The target is a DUF3019 domain-containing protein from Pseudoalteromonas xiamenensis.

Target sequence: MKNILQLLLLTYAAILTNPSLAETTEHTVNLVVSPKQCTALKQGDTCYLDLDVVWNMPSTSDYCLYADQQKLKCWHNVDQGTWQQALTITDNMEIRLTSLHQQTLHTHTIRYAWVHKKNNSKAMRWRMF

Starting minibinder: SREFRRMGRRLIRREDRYSREERRLLQEMMEMYELKEEVEREMRREGRRQRRENRRKMRLIREAKEQVRRRLRRLRRRGGSEELMELFRLLQ

Backbone model:
């Protein structure tokens, strides 16, 4: 029992010091998008956001950034980039980092949220009562 | 507060002095204030189910308020009106 426990602890420590395994297991964030959500006061209202994107990739190549089907920016021969752009949405919007040929590499969806459902007349007509 | 409404009405009377984006922010702040007041009134009168919905609305209003703060800061760096930022500070 005691010898087996000591052996297991030694082998576990050796596994933890294996640099190839440790390097592949932690938080890799390749696409960071802000804001995570755009909130409108009423459902269907245009929501204005200031898109802020930071991305990185392990390989130097050509990359493009899309909002849904709209190309925002392409980079040539880089492994990281940033982008800022004022956008408007009325529904969820997918931000994609792609290869030059539009193969999606990473994605993030900006949520469209609202305080009131469409046609909430109580909030819009309070002065009439 | 009463101070918010007074200042908001004053700025609306002068809205011809603002850019299109500034007018939108002013309008949004006025709407947000009225919505917040309505939700707070509902919270004082609600049962348990309505309470959960009102908390969700207040959370979303706070998020919308932060969006306005960011837009106002960007405009201020470009010489935007300090009056709109003052109105925002009253939107507490």
């Amino acid at each position: 029992m005691k010898n087996i426990l000591q052996l297991l602890l030694l082998t576990y420590a050796a596994i933890l010091t294996n640099p190839s395994l440790a390097e592949t297991t932690e938080h890799t964030v390749n696409l960071v998008v802000s804001p995570k959500q755009c909130t409108a006061l009423k459902q269907g209202d245009t929501c204005y956001l200031d898109l802020d994107v930071v991305w990185n990739m392990p390989s130097t190549s050509d990359y493009c950034l899309y909002a849904d089907q709209q190309k925002l920016k392409c980079w040539h021969n880089v492994d990281q980039g940033t982008w800022q752009q004022a956008l408007t949405i009325t529904d969820n919007m997918e931000i994609r980092l792609t290869s030059l040929h539009q193969q999606t590499l990473h994605t993030h969806t900006i949520r469209y949220a609202w305080v009131h459902k469409k046609n909430n007349s109580k909030a819009m007509r309070w002065r009439m009562f | 507060s009463r101070e918010f409404r007074r200042m908001g009405r004053r700025l609306i009377r002068r809205e011809d002095r603002y850019s299109r984006e500034e007018r939108r922010l002013l309008q949004e702040m006025m709407e947000m204030y009225e919505l917040k007041e309505e939700v707070e009134r509902e919270m004082r009168r609600e049962g348990r189910r309505q309470r959960r919905e009102n908390r969700r609305k207040m959370r979303l209003i706070r998020e919308a308020k932060e969006q306005v703060r960011r837009r106002l800061r960007r405009l201020r760096r470009r010489g935007g009106s300090e009056e709109l930022m003052e109105l925002f500070r009253l939107l507490q």

Every structure and binding effect here is computed rather than measured, and could be mistaken.

We begin with Lys57Tyr + Gln67Tyr in the binder, a candidate predicted to reduce affinity. In the binder's third helix, Lys57 lies against target Val115 and His116, while Gln67 touches target Cys38 and hydrogen-bonds to the Thr39 backbone. The tyrosines yield no reliable bound structure, perhaps because their rings need more room.

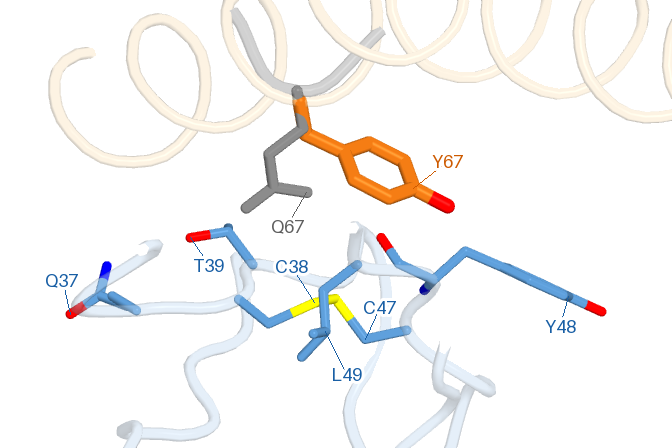
Gln67Tyr, overlaid on the earlier pose near target Cys38 and Thr39, with the old side chain gray, the new orange and target residues blue. In every panel, a dashed line is a polar contact in that particular model; the text goes by what most predictions agree on, which may be fewer bonds.

Under Leu25Ile + Met30Val + Glu31Val, predicted binding is preserved. Of these second-helix residues, only Val31 engages, settling against target Leu41 and Trp126 where glutamate merely grazed the surface. Binder Arg74 meanwhile stops packing against target Asp50. The parent sequence, our best so far, stays.

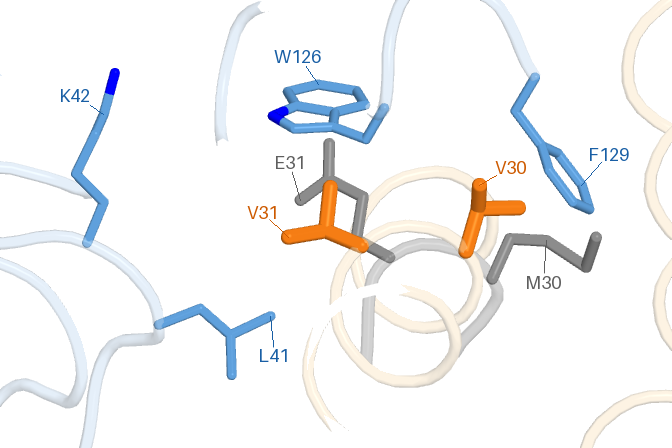
Glu31Val and Met30Val with target Leu41, Lys42, Trp126 and Phe129.

Leu60Tyr + Ala64Gly gives a worse binder in the model. Both original residues rest on target Thr39, with Leu60 also reaching Val115, and the candidate finds no dependable placement. Tyrosine may crowd this patch, while glycine removes a methyl group and can loosen a helix.

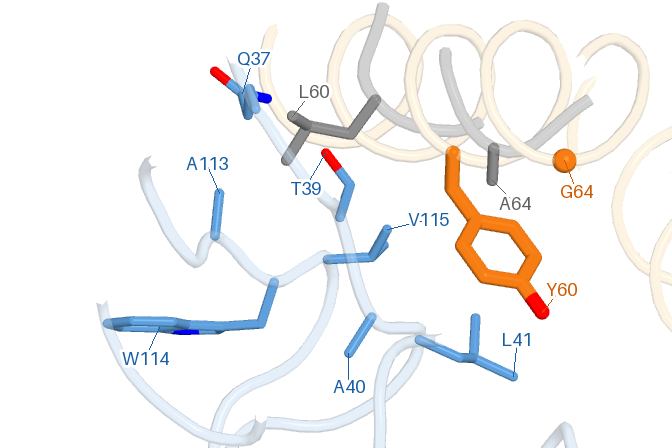
Leu60Tyr and Ala64Gly near target Thr39 and Val115.

When Glu38Val + Arg74Glu enters the parent sequence, predicted binding is essentially unchanged. Binder position 38 has no lasting contact either way. Reversing the charge at 74 removes a salt bridge to target Asp50, which therefore seems dispensable here.

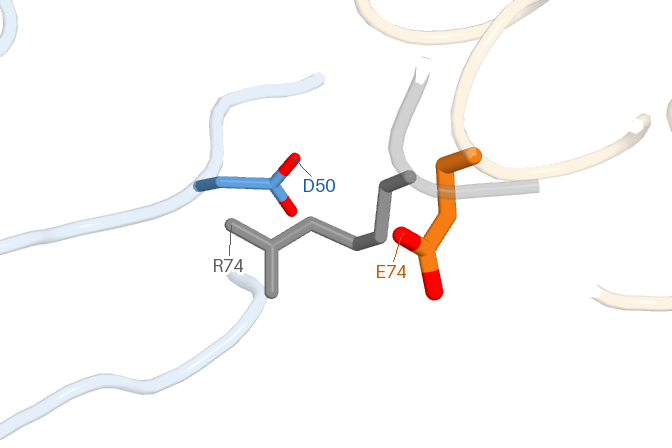
Arg74Glu beside target Asp50.

Were the binder to take on Arg24Gln + Glu28Arg, we would expect a loss of binding. In the second helix, Arg24 leans on target Tyr48 and Glu28 brushes target Leu41. The candidate has no trustworthy pose, possibly because glutamine covers the tyrosine ring less well.

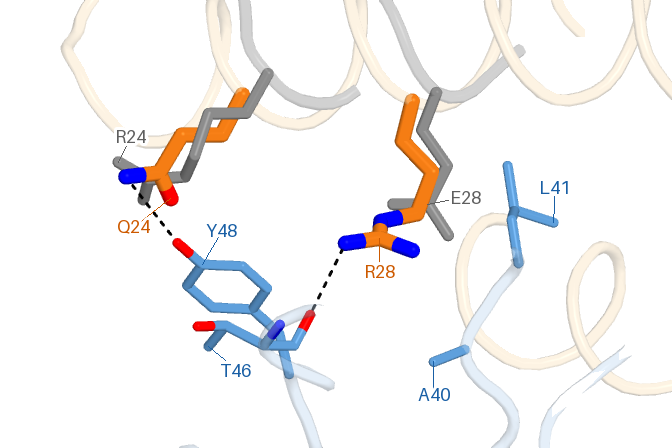
Glu28Arg and Arg24Gln near target Leu41 and Tyr48.

Arg24Tyr + Glu31Leu + Leu35Thr is classed as neutral for predicted affinity. Tyr24 still meets target Tyr48, Leu31 rests on target Leu41, and Thr35 keeps leucine's contacts with target Leu41, Val115 and His116. Gains and losses elsewhere may cancel, and the parent sequence stands.

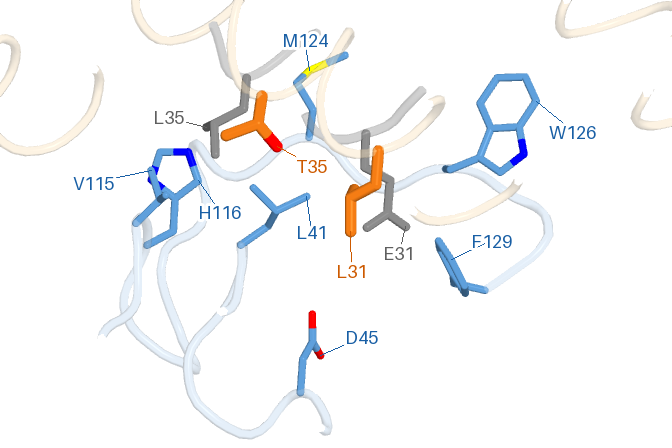
Leu35Thr and Glu31Leu near target Leu41, Val115 and His116.

Under Tyr18Phe + Arg20Pro + Met30Val + Glu63Asp, predicted binding improves. The binder shifts, bringing Val30 onto target Trp126 and Met128. The shorter Asp63 only skims target Gln37 and Thr39, to which glutamate hydrogen-bonded, and binder positions 18 and 20 stay off the interface. We cannot credit any single substitution, and all go into the parent sequence.

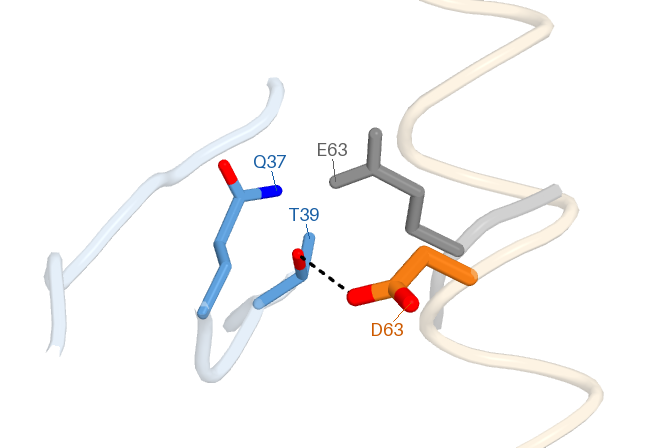
Glu63Asp with target Gln37 and Thr39.

Val30Met + Glu38Leu brings no real change in computed binding. The pose moves, Met30 gives up valine's contacts with target Trp126 and Met128, and Leu38 loses a faint touch on target Met124. Valine alone thus seems unlikely to explain the previous gain, though the parent sequence keeps it.

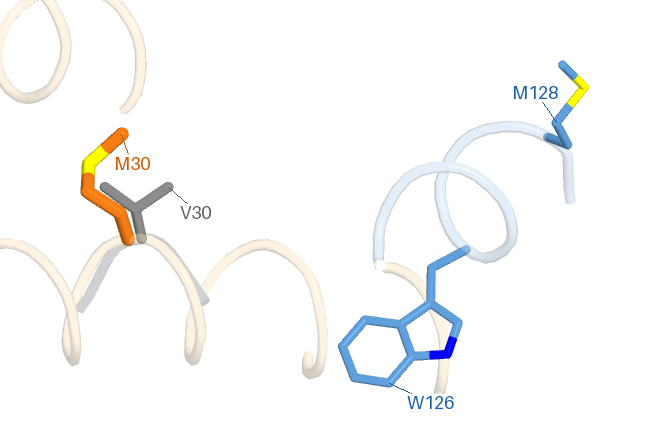
Val30Met near target Trp126 and Met128.

When we introduce Glu34Pro + Lys57Arg + Ala64Leu + Gln67Glu, predicted binding weakens. No convincing complex forms. Proline may disrupt the second helix, leucine may overfill alanine's place against target Thr39, and glutamate cannot donate glutamine's hydrogen bond to that residue's backbone.

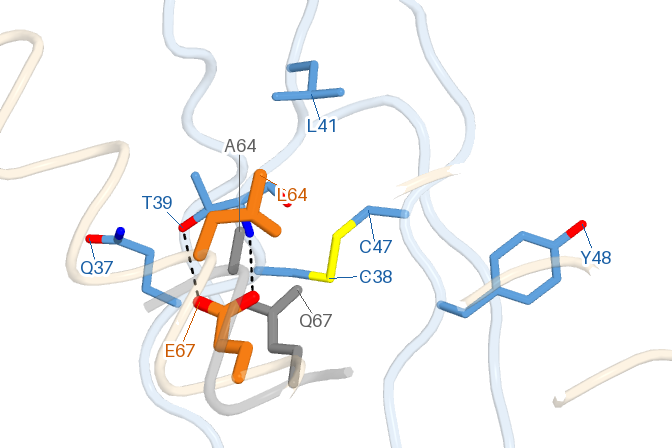
Gln67Glu and Ala64Leu near target Cys38 and Thr39.

With Lys65Met + Arg77Ala, the expected result is an improvement in binding. Neither third-helix position holds the target before or after. Binder Glu31 no longer sits near the like-charged target Asp45, but the contacts otherwise offer little explanation. Both substitutions carry forward.

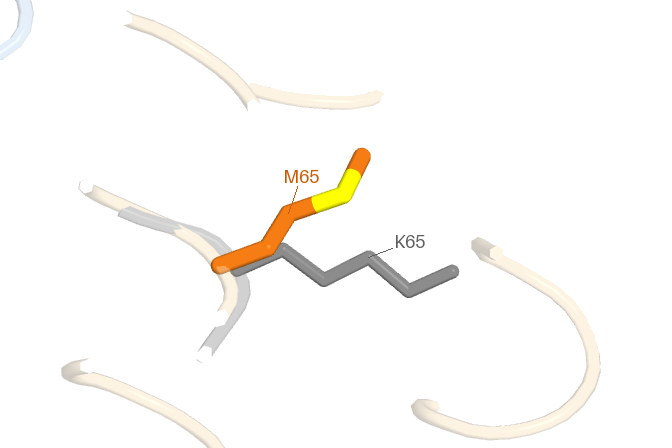
Lys65Met, with no target residue close enough to draw.

Glu31Val + Asp63Glu is predicted to lower affinity. Binder residue 31 trades a salt bridge with target Arg125 for nonpolar contact with target Leu41, while residue 63 hydrogen-bonds to target Gln37 at either length. The lost bridge or the longer acid could be responsible.

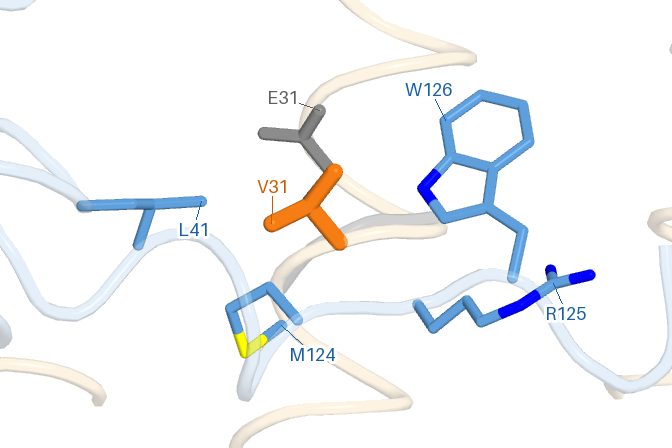
Glu31Val with target Leu41 and Arg125.

Under Leu35Tyr + Glu38Tyr + Leu60Phe + Arg74Glu, modelled binding is severely impaired. Both binder leucines sit against target Val115, and the candidate has no credible docked arrangement. Since Arg74Glu was tolerated earlier, crowding by the aromatic rings is a plausible cause.

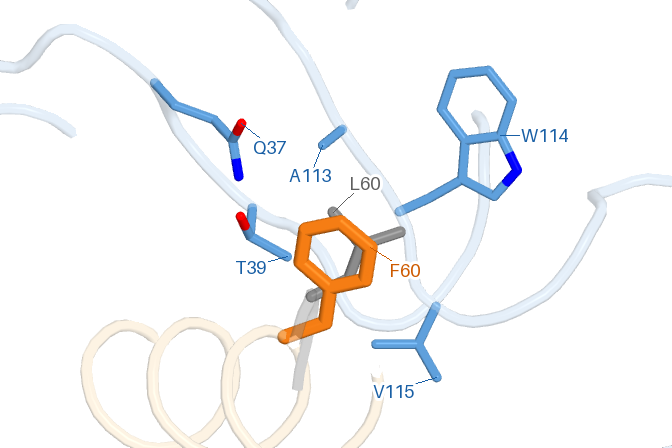
Leu60Phe near target Thr39 and Val115.

Glu15Gln + Glu31Val + Glu42Asn + Ile61Leu makes a better binder by prediction. Val31 again exchanges the bridge to target Arg125 for contact with target Leu41, so that trade is affordable, casting suspicion on Asp63Glu in the earlier loss. Leu61 retains its contact with target Val115, and binder positions 15 and 42 have no steady partner. This becomes the parent sequence.

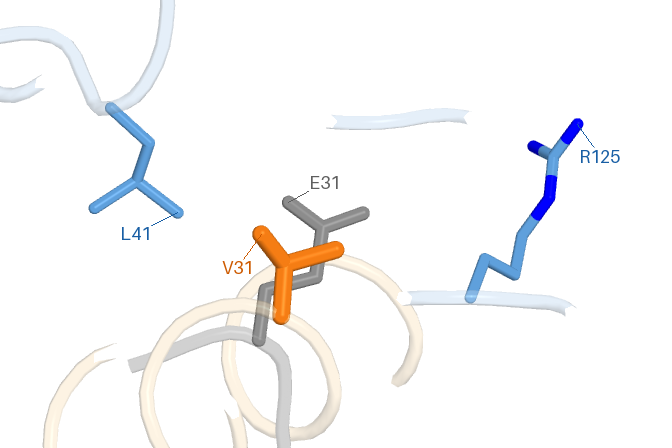
Glu31Val shown with target Leu41 and Arg125.

When Glu34Lys + Gln67Asp is introduced, computed binding is weakened. The binder shifts: residue 34 leaves its packing against target Met124 and Met128 for Phe129 and the Met128 backbone, and residue 67 moves from target Cys38 and Thr39 to Cys47 and Tyr48. Binder Asp63 loses a hydrogen bond to target Thr39, and the new contacts apparently fail to compensate.

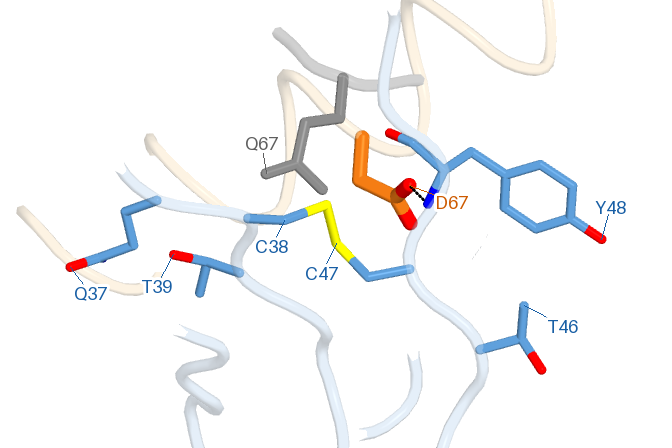
Gln67Asp near target Cys38, Thr39, Cys47 and Tyr48.

Adopting Phe4Leu + Arg70Phe would bring a large predicted loss of binding. In the first helix, Leu4 still meets target Met128, while in the third, Phe70 loses arginine's glancing contact with target Asp50. The damage may be indirect, since binder Ile12 leaves target Phe129 and binder Asp63 again loses its bond to target Thr39.

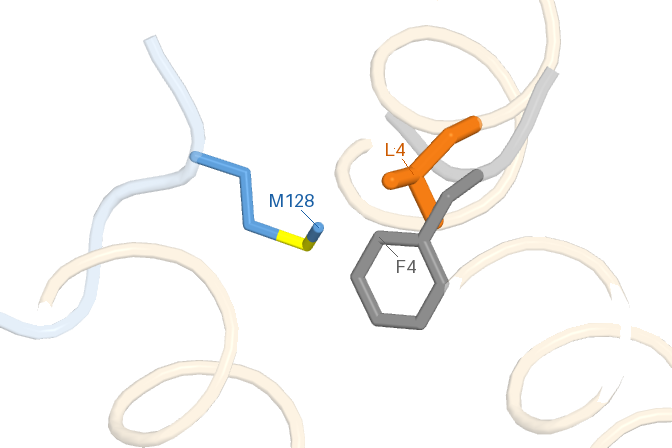
Phe4Leu against target Met128.

Leu25Ile + Val39Ile + Arg78Gln is predicted to enhance affinity. The slightly larger Ile39 just reaches target Val115, while binder positions 25 and 78 remain uninvolved. Binder Arg70 gains a hydrogen bond to target Ser34, which may help, although binder Leu61 slips off target Val115. The parent sequence takes all three.

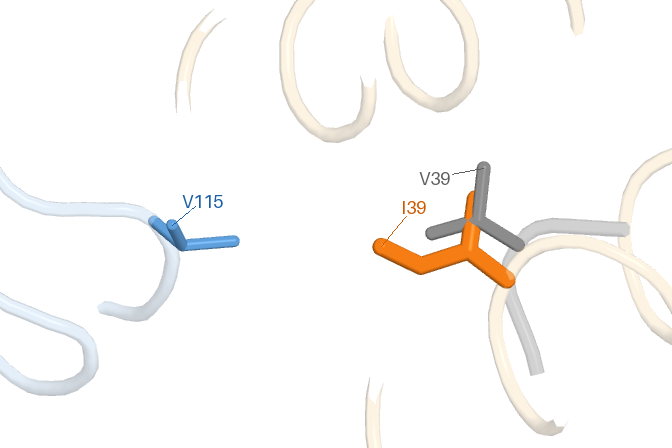
Val39Ile beside target Val115.

Under Arg5Ile + Val31Ile + Met32Leu + Arg71Ile, predicted binding is heavily impaired. Ile31 and Ile71 preserve contacts with target Leu41 and Tyr48, respectively. But Ile5 scarcely reaches target Phe129, where arginine rested, and Leu32 loses methionine's hold on target Leu41. Long, flexible side chains may bridge these gaps better.

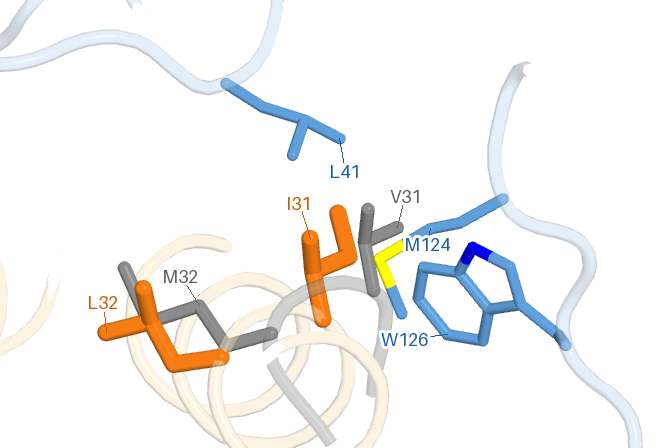
Val31Ile and Met32Leu near target Leu41, Met124 and Trp126.

Glu34Arg + Arg74Met gives a much worse binder in the model. Arg34 moves from target Met124 and Met128 to Trp126, and Met74 cannot form the salt bridge to target Asp50. Binder contacts with target Tyr48, Val115 and Thr39 also suffer, suggesting a disturbance across the interface.

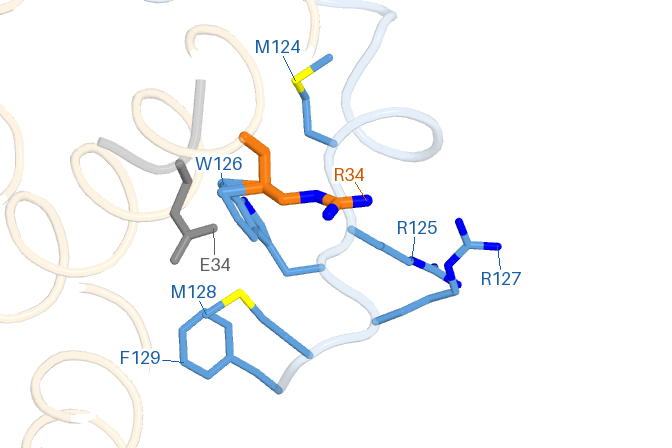
Glu34Arg near target Met124, Trp126 and Met128.

When Glu34Ser + Ile39Val + Arg56Val + Gln67Leu goes into the parent sequence, predicted binding weakens. Little Ser34 hardly reaches target Met128, and both valines lose light contacts around target Val115. Leu67 nestles against target Pro35 and Cys38, but binder Asp63 lets go of target Thr39, and the losses seem to dominate.

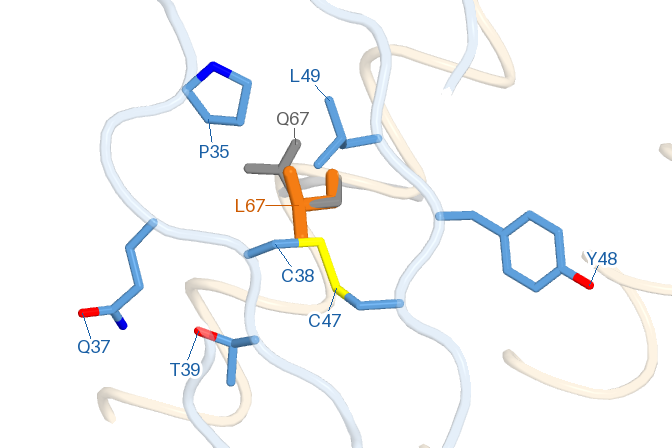
Gln67Leu near target Pro35 and Cys38.

The best design is therefore the parent sequence that took on Leu25Ile + Val39Ile + Arg78Gln. It has a confidently modelled interface and is predicted to bind far better than the start.

Its sequence: SREFRRMGRRLIRRQDRFSPEERRILQEMVVMYELKEEIERNMRREGRRQRRENRRKMRLLRDAMEQVRRRLRRLRAQGGSEELMELFRLLQ

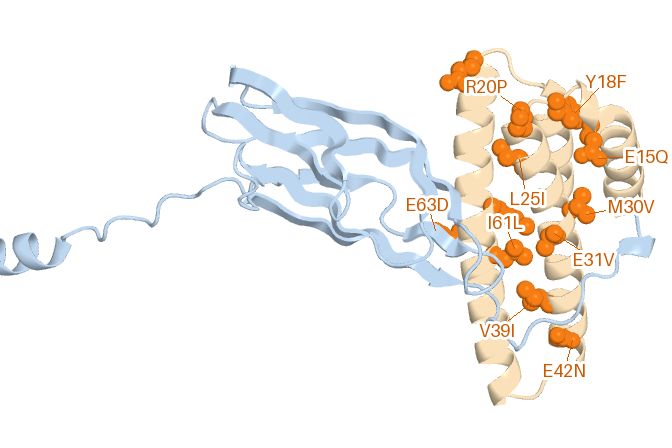
The whole final complex, target pale blue and binder pale orange, with side chains that differ from the start as orange spheres.

So what does this target want? Because substitutions came in groups, individual preferences remain inferences. The predictions favor modest nonpolar side chains at the center: binder Val31 and Met32 on target Leu41, Leu35 on target Val115 and His116, Leu60 on target Thr39 and Val115, and Ala64 on target Thr39. Binder Lys57 adds its long chain against target Val115. Beside these, they favor a short acid, Asp63, whose contact with target Thr39 erodes in several weaker candidates.

At the target's C-terminal end, binder Arg5, Arg9, Ile12 and Val30 gather around Phe129, while binder Glu34 lies against Met124 and Met128. On the other flank, binder Arg24 and Arg71 cover target Tyr48, and binder Arg70 hydrogen-bonds to target Ser34. Binder Arg74 pairs with target Asp50, though that bridge seems less essential.

The predictions argue against aromatic rings at binder positions 57 and 60, against changing the size of Ala64, and against replacing Glu34 or Gln67, since every candidate that did so fared worse.